A helical surface that mixes greasy side chains with charged ones poses two chemical problems at once. A binder has to cover the leucines and aromatic rings closely enough to exclude water, while giving the nearby lysines and aspartates partners they can tolerate. The surface here belongs to an RNA polymerase sigma-70 region 2 domain-containing protein from Eubacteriales, and the binder is a nanobody. All structures and effects described come from a prediction model, and real binding may differ.

Target sequence: MKPPLKMLIEKYRNNLYTAAFNVCKNAQDAEDVVQDTFLQYWSQKKEFETEQHIRAWLLRVAINKAKNKNNTFFQAKRVPAGGLYGNPGLPVGGVVRIV

Starting nanobody: QVQLQESGGGLVQAGGSLRLSCAASGTTDGIDATGWYRQAPGKEREFVAAITDTGFPMYADSVKGRFTISRDNAKNTVYLQMNSLKPEDTAVYYCAVTLYDERTGEFYDYWGQGTQVTVSS

Co-folded model of the target and the binder:
Amino acid sequence: MKPPLKMLIEKYRNNLYTAAFNVCKNAQDAEDVVQDTFLQYWSQKKEFETEQHIRAWLLRVAINKAKNKNNTFFQAKRVPAGGLYGNPGLPVGGVVRIV
Amino acid sequence: QVQLQESGGGLVQAGGSLRLSCAASGTTDGIDATGWYRQAPGKEREFVAAITDTGFPMYADSVKGRFTISRDNAKNTVYLQMNSLKPEDTAVYYCAVTLYDERTGEFYDYWGQGTQVTVSS
Repeated sequence: MKPPLKMLIEKYRNNLYTAAFNVCKNAQDAEDVVQDTFLQYWSQKKEFETEQHIRAWLLRVAINKAKNKNNTFFQAKRVPAGGLYGNPGLPVGGVVRIV
Repeated sequence: QVQLQESGGGLVQAGGSLRLSCAASGTTDGIDATGWYRQAPGKEREFVAAITDTGFPMYADSVKGRFTISRDNAKNTVYLQMNSLKPEDTAVYYCAVTLYDERTGEFYDYWGQGTQVTVSS
């Protein structure tokens, strides 16, 4: 089935936003994810058996895109040489700077 | 059928702005989305932006933050405001509409003739 894009947006945009925001914790990123999710649906022109399959696909794509926002934005810079303390009996120096 | 008239192209210096217009006439019932695509010489046509008839916008990554798509329902016209233009934005810009026929469940695409945008350095 291929419902019109405007129907899917009206029905699911708020669900996708909430799911994305719960993952990326950023309103602008969640809005970008929602837009990119519907763009991906529209550009691929996949046929689905049911609307429930479309909803599941939209949610899965939105959650994955929101996770990618976290990986790109919140990747901490890790200093390999030094946690606070390592294993007993081995001195450990340095502190990882987190950005 | 649907006829599309693009306007607003031209020559502009880098950093400048242009606003493209796409006016739709004819049988416009069932428009699902209106979009802009662009094609530079020797390249494939690429998606730029689209907006649904209810006003939900979508953008390619390369134009996010610089271009804004909007819609005037009273005029059946879609606008593309292009700010902070770069030489890489030089292309022929095509308006396109996607119609959905509820009786058949089929989608139909209609394309304009294109408008040239040239961004000089």

Numbering runs sequentially along each chain, with no antibody scheme. At the start, the nanobody's CDR2 and framework cover a helical patch including the target's Leu5, Ile9, Phe38, Leu39 and Trp42, while CDR1 and CDR3 reach toward its N-terminal residues. Each step makes paired edits to the nanobody and compares the result with the parent, the best design so far.

What does Tyr59Trp + Phe107Trp do? Tyr59 in CDR2 only grazes the target's Gln35, Asp36 and Leu39, while Phe107 in CDR3 lies against its Lys2 and Pro4.

Prediction: The pair is computed to be about neutral, so the parent stays. In a shifted pose, Trp59 packs against Gln35, and Trp107 keeps the old contacts while adding a hydrogen bond to the Lys2 backbone. Larger rings seem to fit, without a net gain.

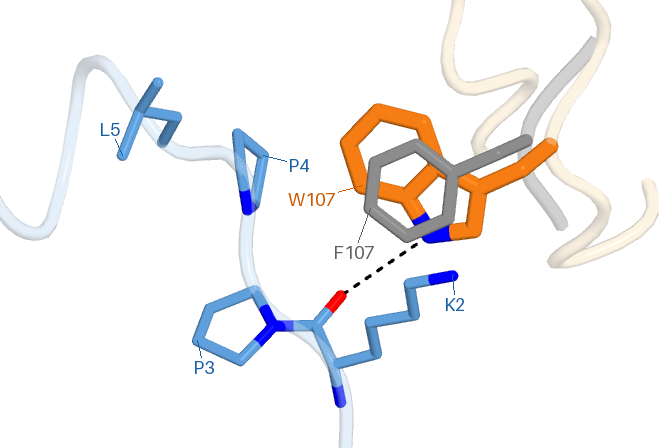
Phe107Trp beside the target's Lys2, Pro3, Pro4 and Leu5, with the old side chain gray, the new one orange and target residues blue. In every panel, a dashed line is a polar contact in that particular model; only those that persist from model to model count as bonds in the text.

How does Pro57Tyr + Phe107Leu fare? Pro57 in CDR2 brushes the target's Gln35, and Phe107 covers its Lys2 and Pro4.

Prediction: Binding is predicted to weaken sharply, and the model finds no reliable placement for the nanobody. Proline restricts the backbone, so replacing it may loosen CDR2, while leucine lacks a flat ring to lay against Pro4. Either could be responsible.

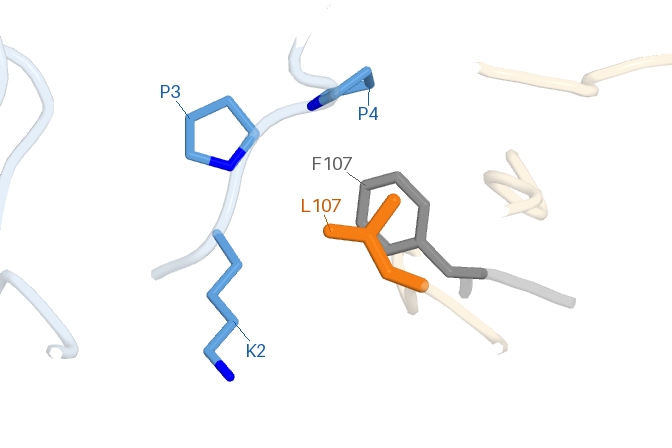
Phe107Leu with the target's Lys2, Pro3 and Pro4.

What happens with Phe56Leu + Tyr100Ile? Phe56 in CDR2 nestles among the target's Ile9, Arg13, Val34, Gln35 and Phe38. Tyr100 in CDR3 rests on its Pro4.

Prediction: The modelled interaction gets much weaker, with no trustworthy pose. Both replacements remain hydrophobic, which suggests that at least one position needs the size or shape of an aromatic ring.

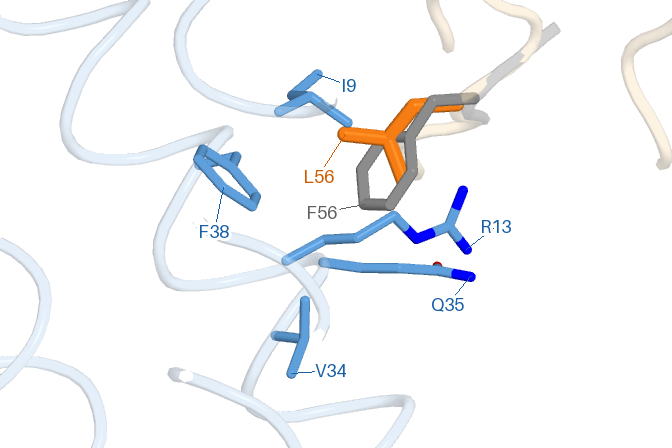
Phe56Leu among the target's Ile9, Arg13, Val34, Gln35 and Phe38.

Where does Asp32Glu + Pro57Leu lead? The nanobody's Asp32, in CDR1, touches the target's Pro4 and Leu5 and hydrogen-bonds to the backbone of Leu5 and Lys6. Pro57 skims Gln35.

Prediction: This is computed to be highly unfavorable, leaving the complex uncertain. Aspartate is well suited to capping exposed backbone NH groups at the start of a helix, and the longer glutamate may overshoot them. The lost proline is another possible cause.

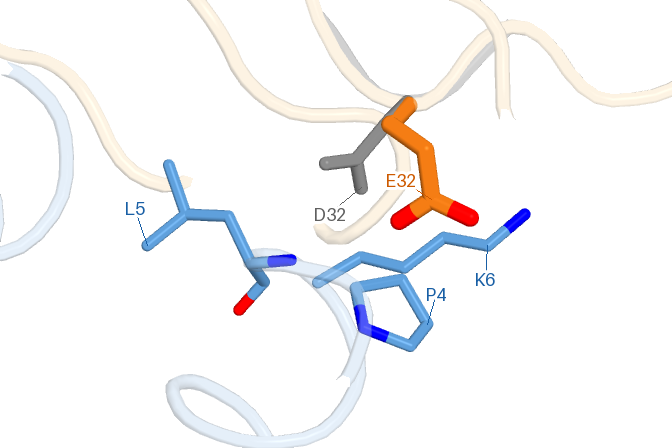
Asp32Glu next to the target's Pro4, Leu5 and Lys6.

What about Asp32Val + Asp53Tyr? The nanobody's Asp32 holds the backbone of the target's Leu5 and Lys6, and Asp53 in CDR2 forms a salt bridge with that lysine.

Prediction: The variant is predicted to bind far more weakly, and no convincing pose emerges. Valine's side chain cannot accept hydrogen bonds and tyrosine is uncharged, so the region around Lys6 probably loses its polar anchoring.

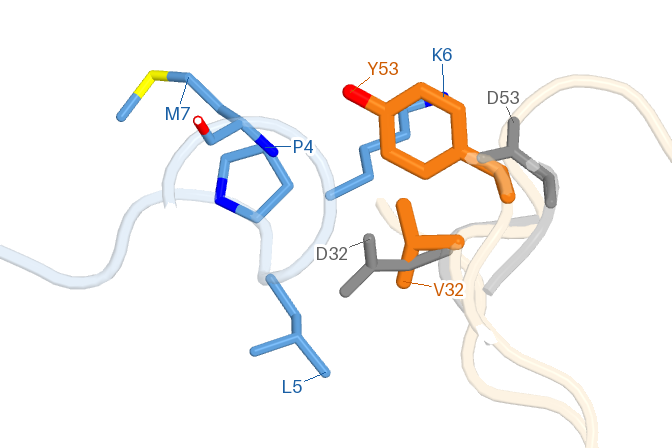
Asp32Val + Asp53Tyr near the target's Pro4, Leu5, Lys6 and Met7.

What is the effect of Thr98Asp + Glu102Asp? Both sit in CDR3, where Thr98 makes only glancing contact with the target's Trp42 and Glu102 has no lasting contact.

Prediction: The pair is predicted to strengthen binding greatly, and it becomes the parent. Asp98 now hydrogen-bonds to Trp42, whose indole NH is a natural donor for a carboxylate. That bond is the likelier explanation, since Asp102 still has no steady partner, but neither edit is tested alone.

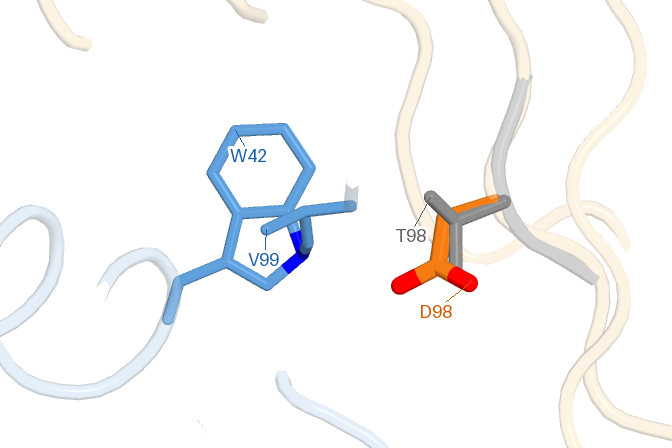
Thr98Asp with the target's Trp42 and Val99.

How does the new parent respond to Ile31Thr + Phe107Leu? Ile31 in CDR1 hardly reaches the target's Lys6, and Phe107 sits over Lys2 and Pro4.

Prediction: These edits are predicted to be strongly deleterious. The pose moves, and Thr31 gains a hydrogen bond to Lys6 through its backbone, while Leu107 retains Lys2 but loses Pro4. Both variants with Leu107 fare poorly, hinting that it suits this spot badly, though it never appears alone.

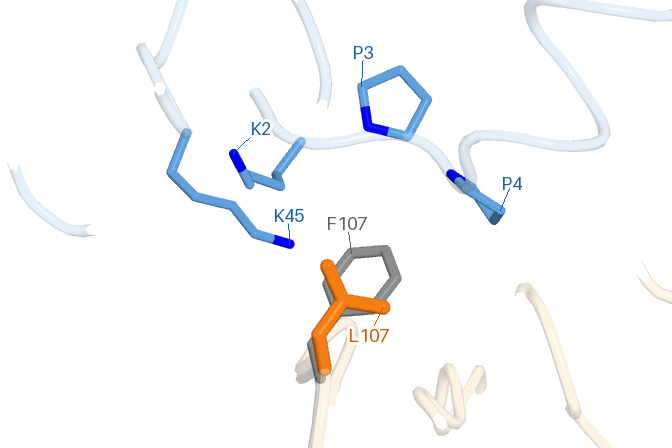
Phe107Leu with the target's Lys2, Pro3, Pro4 and Lys45.

What comes of Tyr100Trp + Asp109Tyr? In CDR3, Tyr100 leans on the target's Pro4, and Asp109 just reaches its Lys45.

Prediction: Modelled binding becomes far weaker, and the nanobody cannot be placed with confidence. Tryptophan may be the wrong shape for Pro4, or losing the negative charge near Lys45 may matter. Without a dependable structure, these remain guesses.

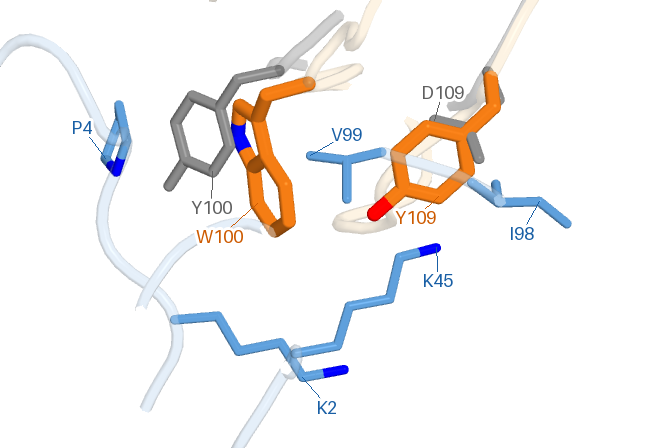
Tyr100Trp + Asp109Tyr with the target's Lys2, Pro4, Lys45, Ile98 and Val99.

What follows from Asp98Thr + Glu106Arg? Asp98 hydrogen-bonds to the target's Trp42, whereas Glu106, also in CDR3, makes no consistent contact.

Prediction: The combination is computed to be very unfavorable. The pose shifts, Thr98 again merely grazes Trp42, and Arg106 finds no steady partner. This supports a role for the Asp98 hydrogen bond, although reversing the charge at position 106 could also contribute.

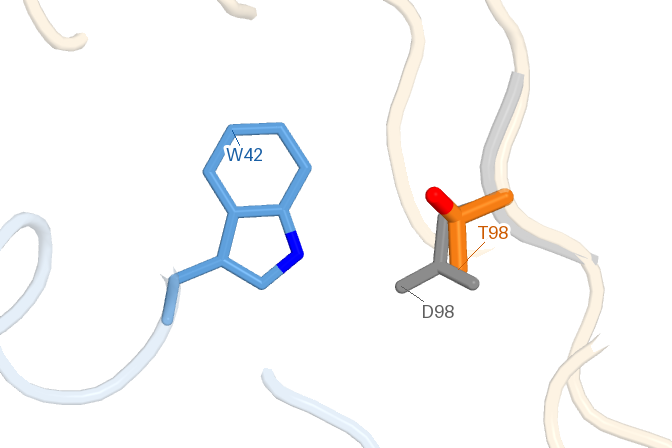
Asp98Thr beside the target's Trp42.

How does Phe56Thr + Asp98Leu turn out? Phe56 fills the space between the target's Ile9, Arg13, Val34, Gln35 and Phe38, and Asp98 bonds to Trp42.

Prediction: Much weaker binding is predicted, with no credible pose. Threonine is probably too small to replace the ring, and leucine offers no acceptor for the indole NH, so separate parts of the interface may suffer together.

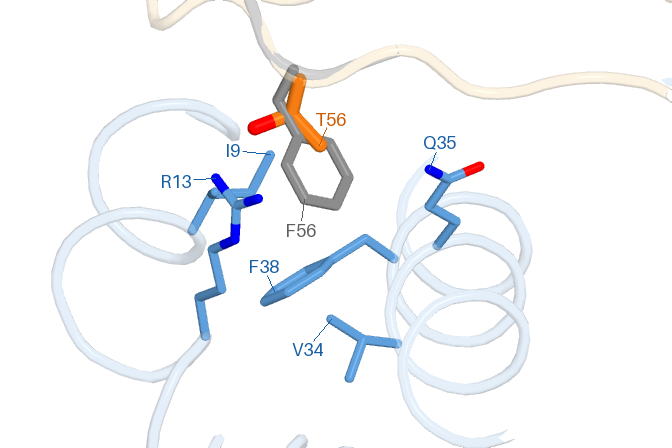
Phe56Thr among the target's Ile9, Arg13, Val34, Gln35 and Phe38.

What does Thr52Ile + Asp53Trp bring? These CDR2 neighbors meet the start of a target helix, Thr52 packing against Leu5 and Asp53 pairing with Lys6.

Prediction: The edits are predicted to weaken binding severely. The nanobody adopts a different pose, with Ile52 against the target's His53 and Ala56. Trp53 packs against the target's Ala56 and Arg60 and hydrogen-bonds to the Ala56 backbone. These contacts probably reflect loss of the original fit once bulk replaces the salt bridge.

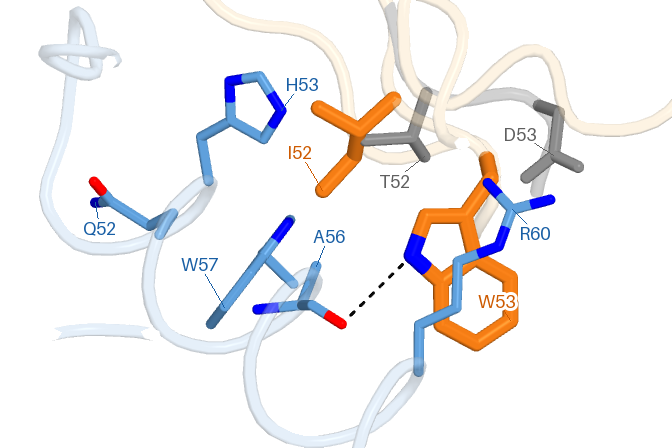
Thr52Ile + Asp53Trp with the target's Gln52, His53, Ala56, Trp57 and Arg60.

What happens under Pro57Arg + Phe107Tyr? Pro57 lightly touches the target's Gln35, and Phe107 packs against Lys2 and Pro4.

Prediction: The modelled interaction weakens greatly. Arg57 makes a hydrogen bond to Gln35 through its backbone, and Tyr107 keeps Lys2 and bonds to the Pro3 backbone, though it loses Pro4. The contacts alone hardly explain so large a drop; a CDR2 loosened by the loss of proline is one possibility.

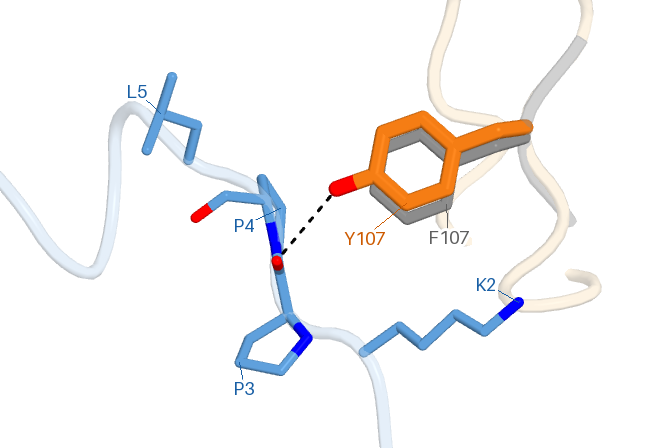
Phe107Tyr beside the target's Lys2, Pro3, Pro4 and Leu5.

How about Asp53Trp + Met58Tyr? Asp53 pairs with the target's Lys6, while Met58 in CDR2 lies among its Leu5, Phe38, Leu39 and Trp42.

Prediction: This variant is predicted to bind much more weakly, and it docks differently. Trp53 bonds to the backbone of the target's Ala56 and packs against that residue, Leu59, Arg60 and Ile63. Tyr58 meets the target's Glu49 and Thr50 and hydrogen-bonds to its His53. Both Trp53 variants relocate, casting suspicion on that edit, although a rigid tyrosine may also fit poorly where flexible methionine sits.

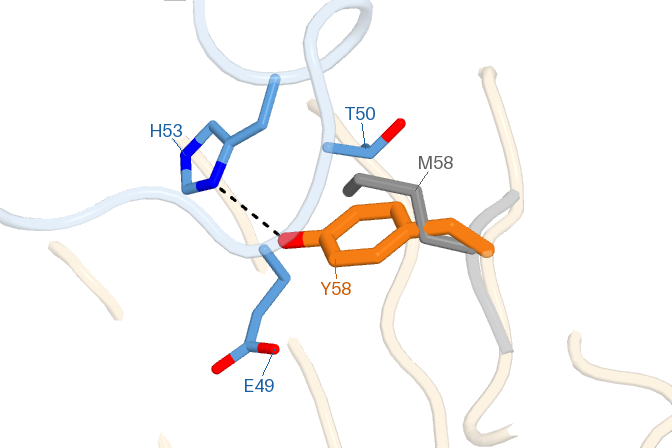
Met58Tyr with the target's Glu49, Thr50 and His53.

What is the result of Phe56Ser + Asp98Ser? Phe56 sits in the hollow lined by the target's Ile9 and Phe38, and Asp98 accepts a hydrogen bond from Trp42.

Prediction: The pair is computed to be deeply unfavorable, and the binding mode is unresolved. Serine would leave most of the hollow empty, and at position 98 its short, neutral side chain is probably a poor substitute for a carboxylate.

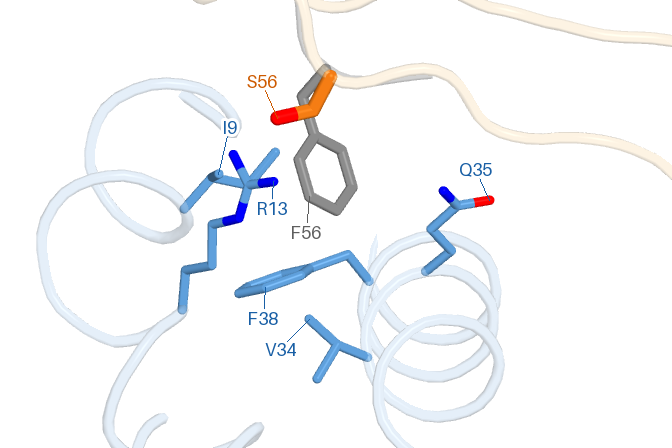
Phe56Ser among the target's Ile9, Arg13, Val34, Gln35 and Phe38.

Where does Asp53Glu + Phe107His lead? Asp53 packs against the target's Lys6 and forms a salt bridge with it, while Phe107 covers Lys2 and Pro4.

Prediction: The variant is predicted to bind more tightly and becomes the parent. Glu53 preserves the salt bridge, and His107 trades the packing for a hydrogen bond to the Lys2 backbone. Asp98 also now packs against Trp42. Trp107 makes a similar backbone bond in a neutral step, so that bond may not explain the gain by itself, and the credit stays with the pair.

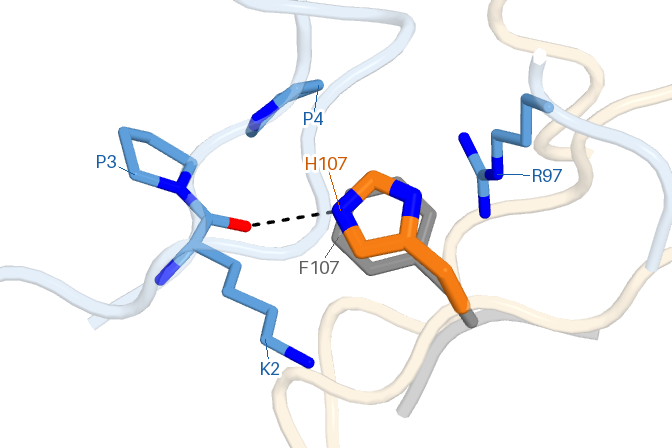
Phe107His with the target's Lys2, Pro3, Pro4 and Arg97.

What does Ala50Met + Phe56Asn do to this parent? Ala50 in CDR2 lies against the target's Trp42, and Phe56 contacts Ile9, Arg13, Gln35 and Phe38.

Prediction: The change is predicted to be highly deleterious, with no well-defined pose. Methionine may crowd Trp42 where alanine fits snugly, and asparagine puts a small polar group in a largely hydrophobic hollow.

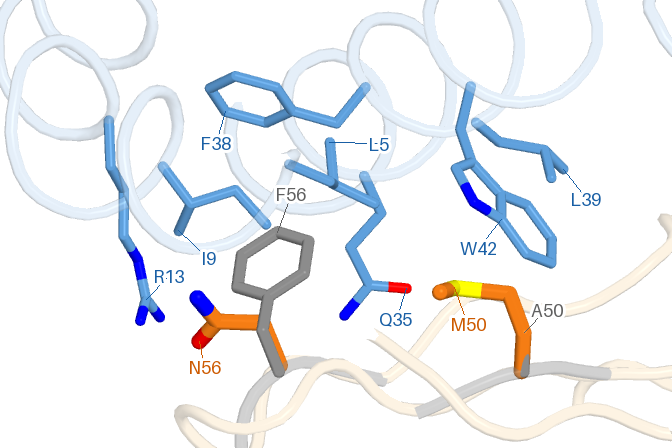
Ala50Met + Phe56Asn with the target's Leu5, Ile9, Arg13, Gln35, Phe38, Leu39 and Trp42.

How does Pro57Arg + Asp98Glu fare? Pro57 is at the edge of the target's Gln35, and Asp98 both packs against Trp42 and hydrogen-bonds to it.

Prediction: The computed interaction is far weaker. In a shifted pose, Glu98 keeps the hydrogen bond but loses the packing, Met58 picks up contact with Trp42, and Arg57 only brushes Gln35. The longer acid may displace the nanobody, but every variant lacking Pro57 fares badly, so either edit could be the cause.

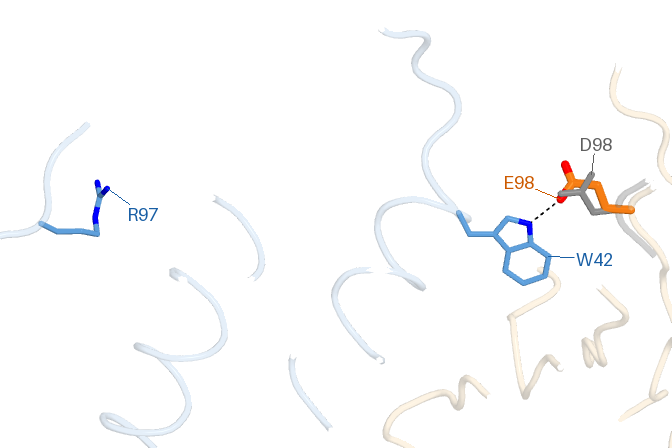
Asp98Glu with the target's Trp42 and Arg97.

The best design overall carries Asp53Glu + Thr98Asp + Glu102Asp + Phe107His. It is predicted to bind far more tightly than the starting nanobody, with a confidently modelled interface.

Final nanobody: QVQLQESGGGLVQAGGSLRLSCAASGTTDGIDATGWYRQAPGKEREFVAAITETGFPMYADSVKGRFTISRDNAKNTVYLQMNSLKPEDTAVYYCAVDLYDDRTGEHYDYWGQGTQVTVSS

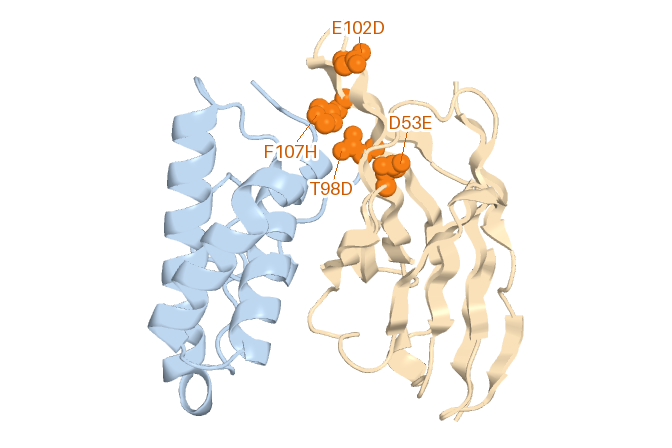
The whole final complex, with the target pale blue, the nanobody pale orange and side chains that differ from the start as orange spheres.

What the predictions favor is a close-fitting hydrophobic center with precisely placed polar groups around it. The nanobody's Phe56 supplies a ring for the target's Ile9, Arg13, Gln35 and Phe38, and flexible Met58 covers Leu5, Phe38 and Leu39. The target's Trp42 is enclosed by small Ala33 and Ala50 and framework Phe47, with Asp98 as its hydrogen-bond partner.

Toward the target's N-terminus, the favored arrangement has the nanobody's Asp32 on the Leu5 and Lys6 backbone, compact Thr52 on Leu5, an acid at position 53 for Lys6, Tyr100 on Pro4 and His107 bonding to the Lys2 backbone. Framework Lys64 forms salt bridges with the target's Asp32 and Asp36, while the nanobody's Asp61 sits close to the like charge of Asp36, a possible repulsion left untested.

The predictions argue against shrinking Phe56, replacing Pro57 or the nanobody's Asp32, putting a bulky aromatic at position 53, giving up Asp98, or using leucine at position 107. Because edits come in pairs, these are recurring patterns rather than isolated effects. They also show that an added hydrogen bond need not improve predicted binding, especially when existing contacts are lost or the pose moves.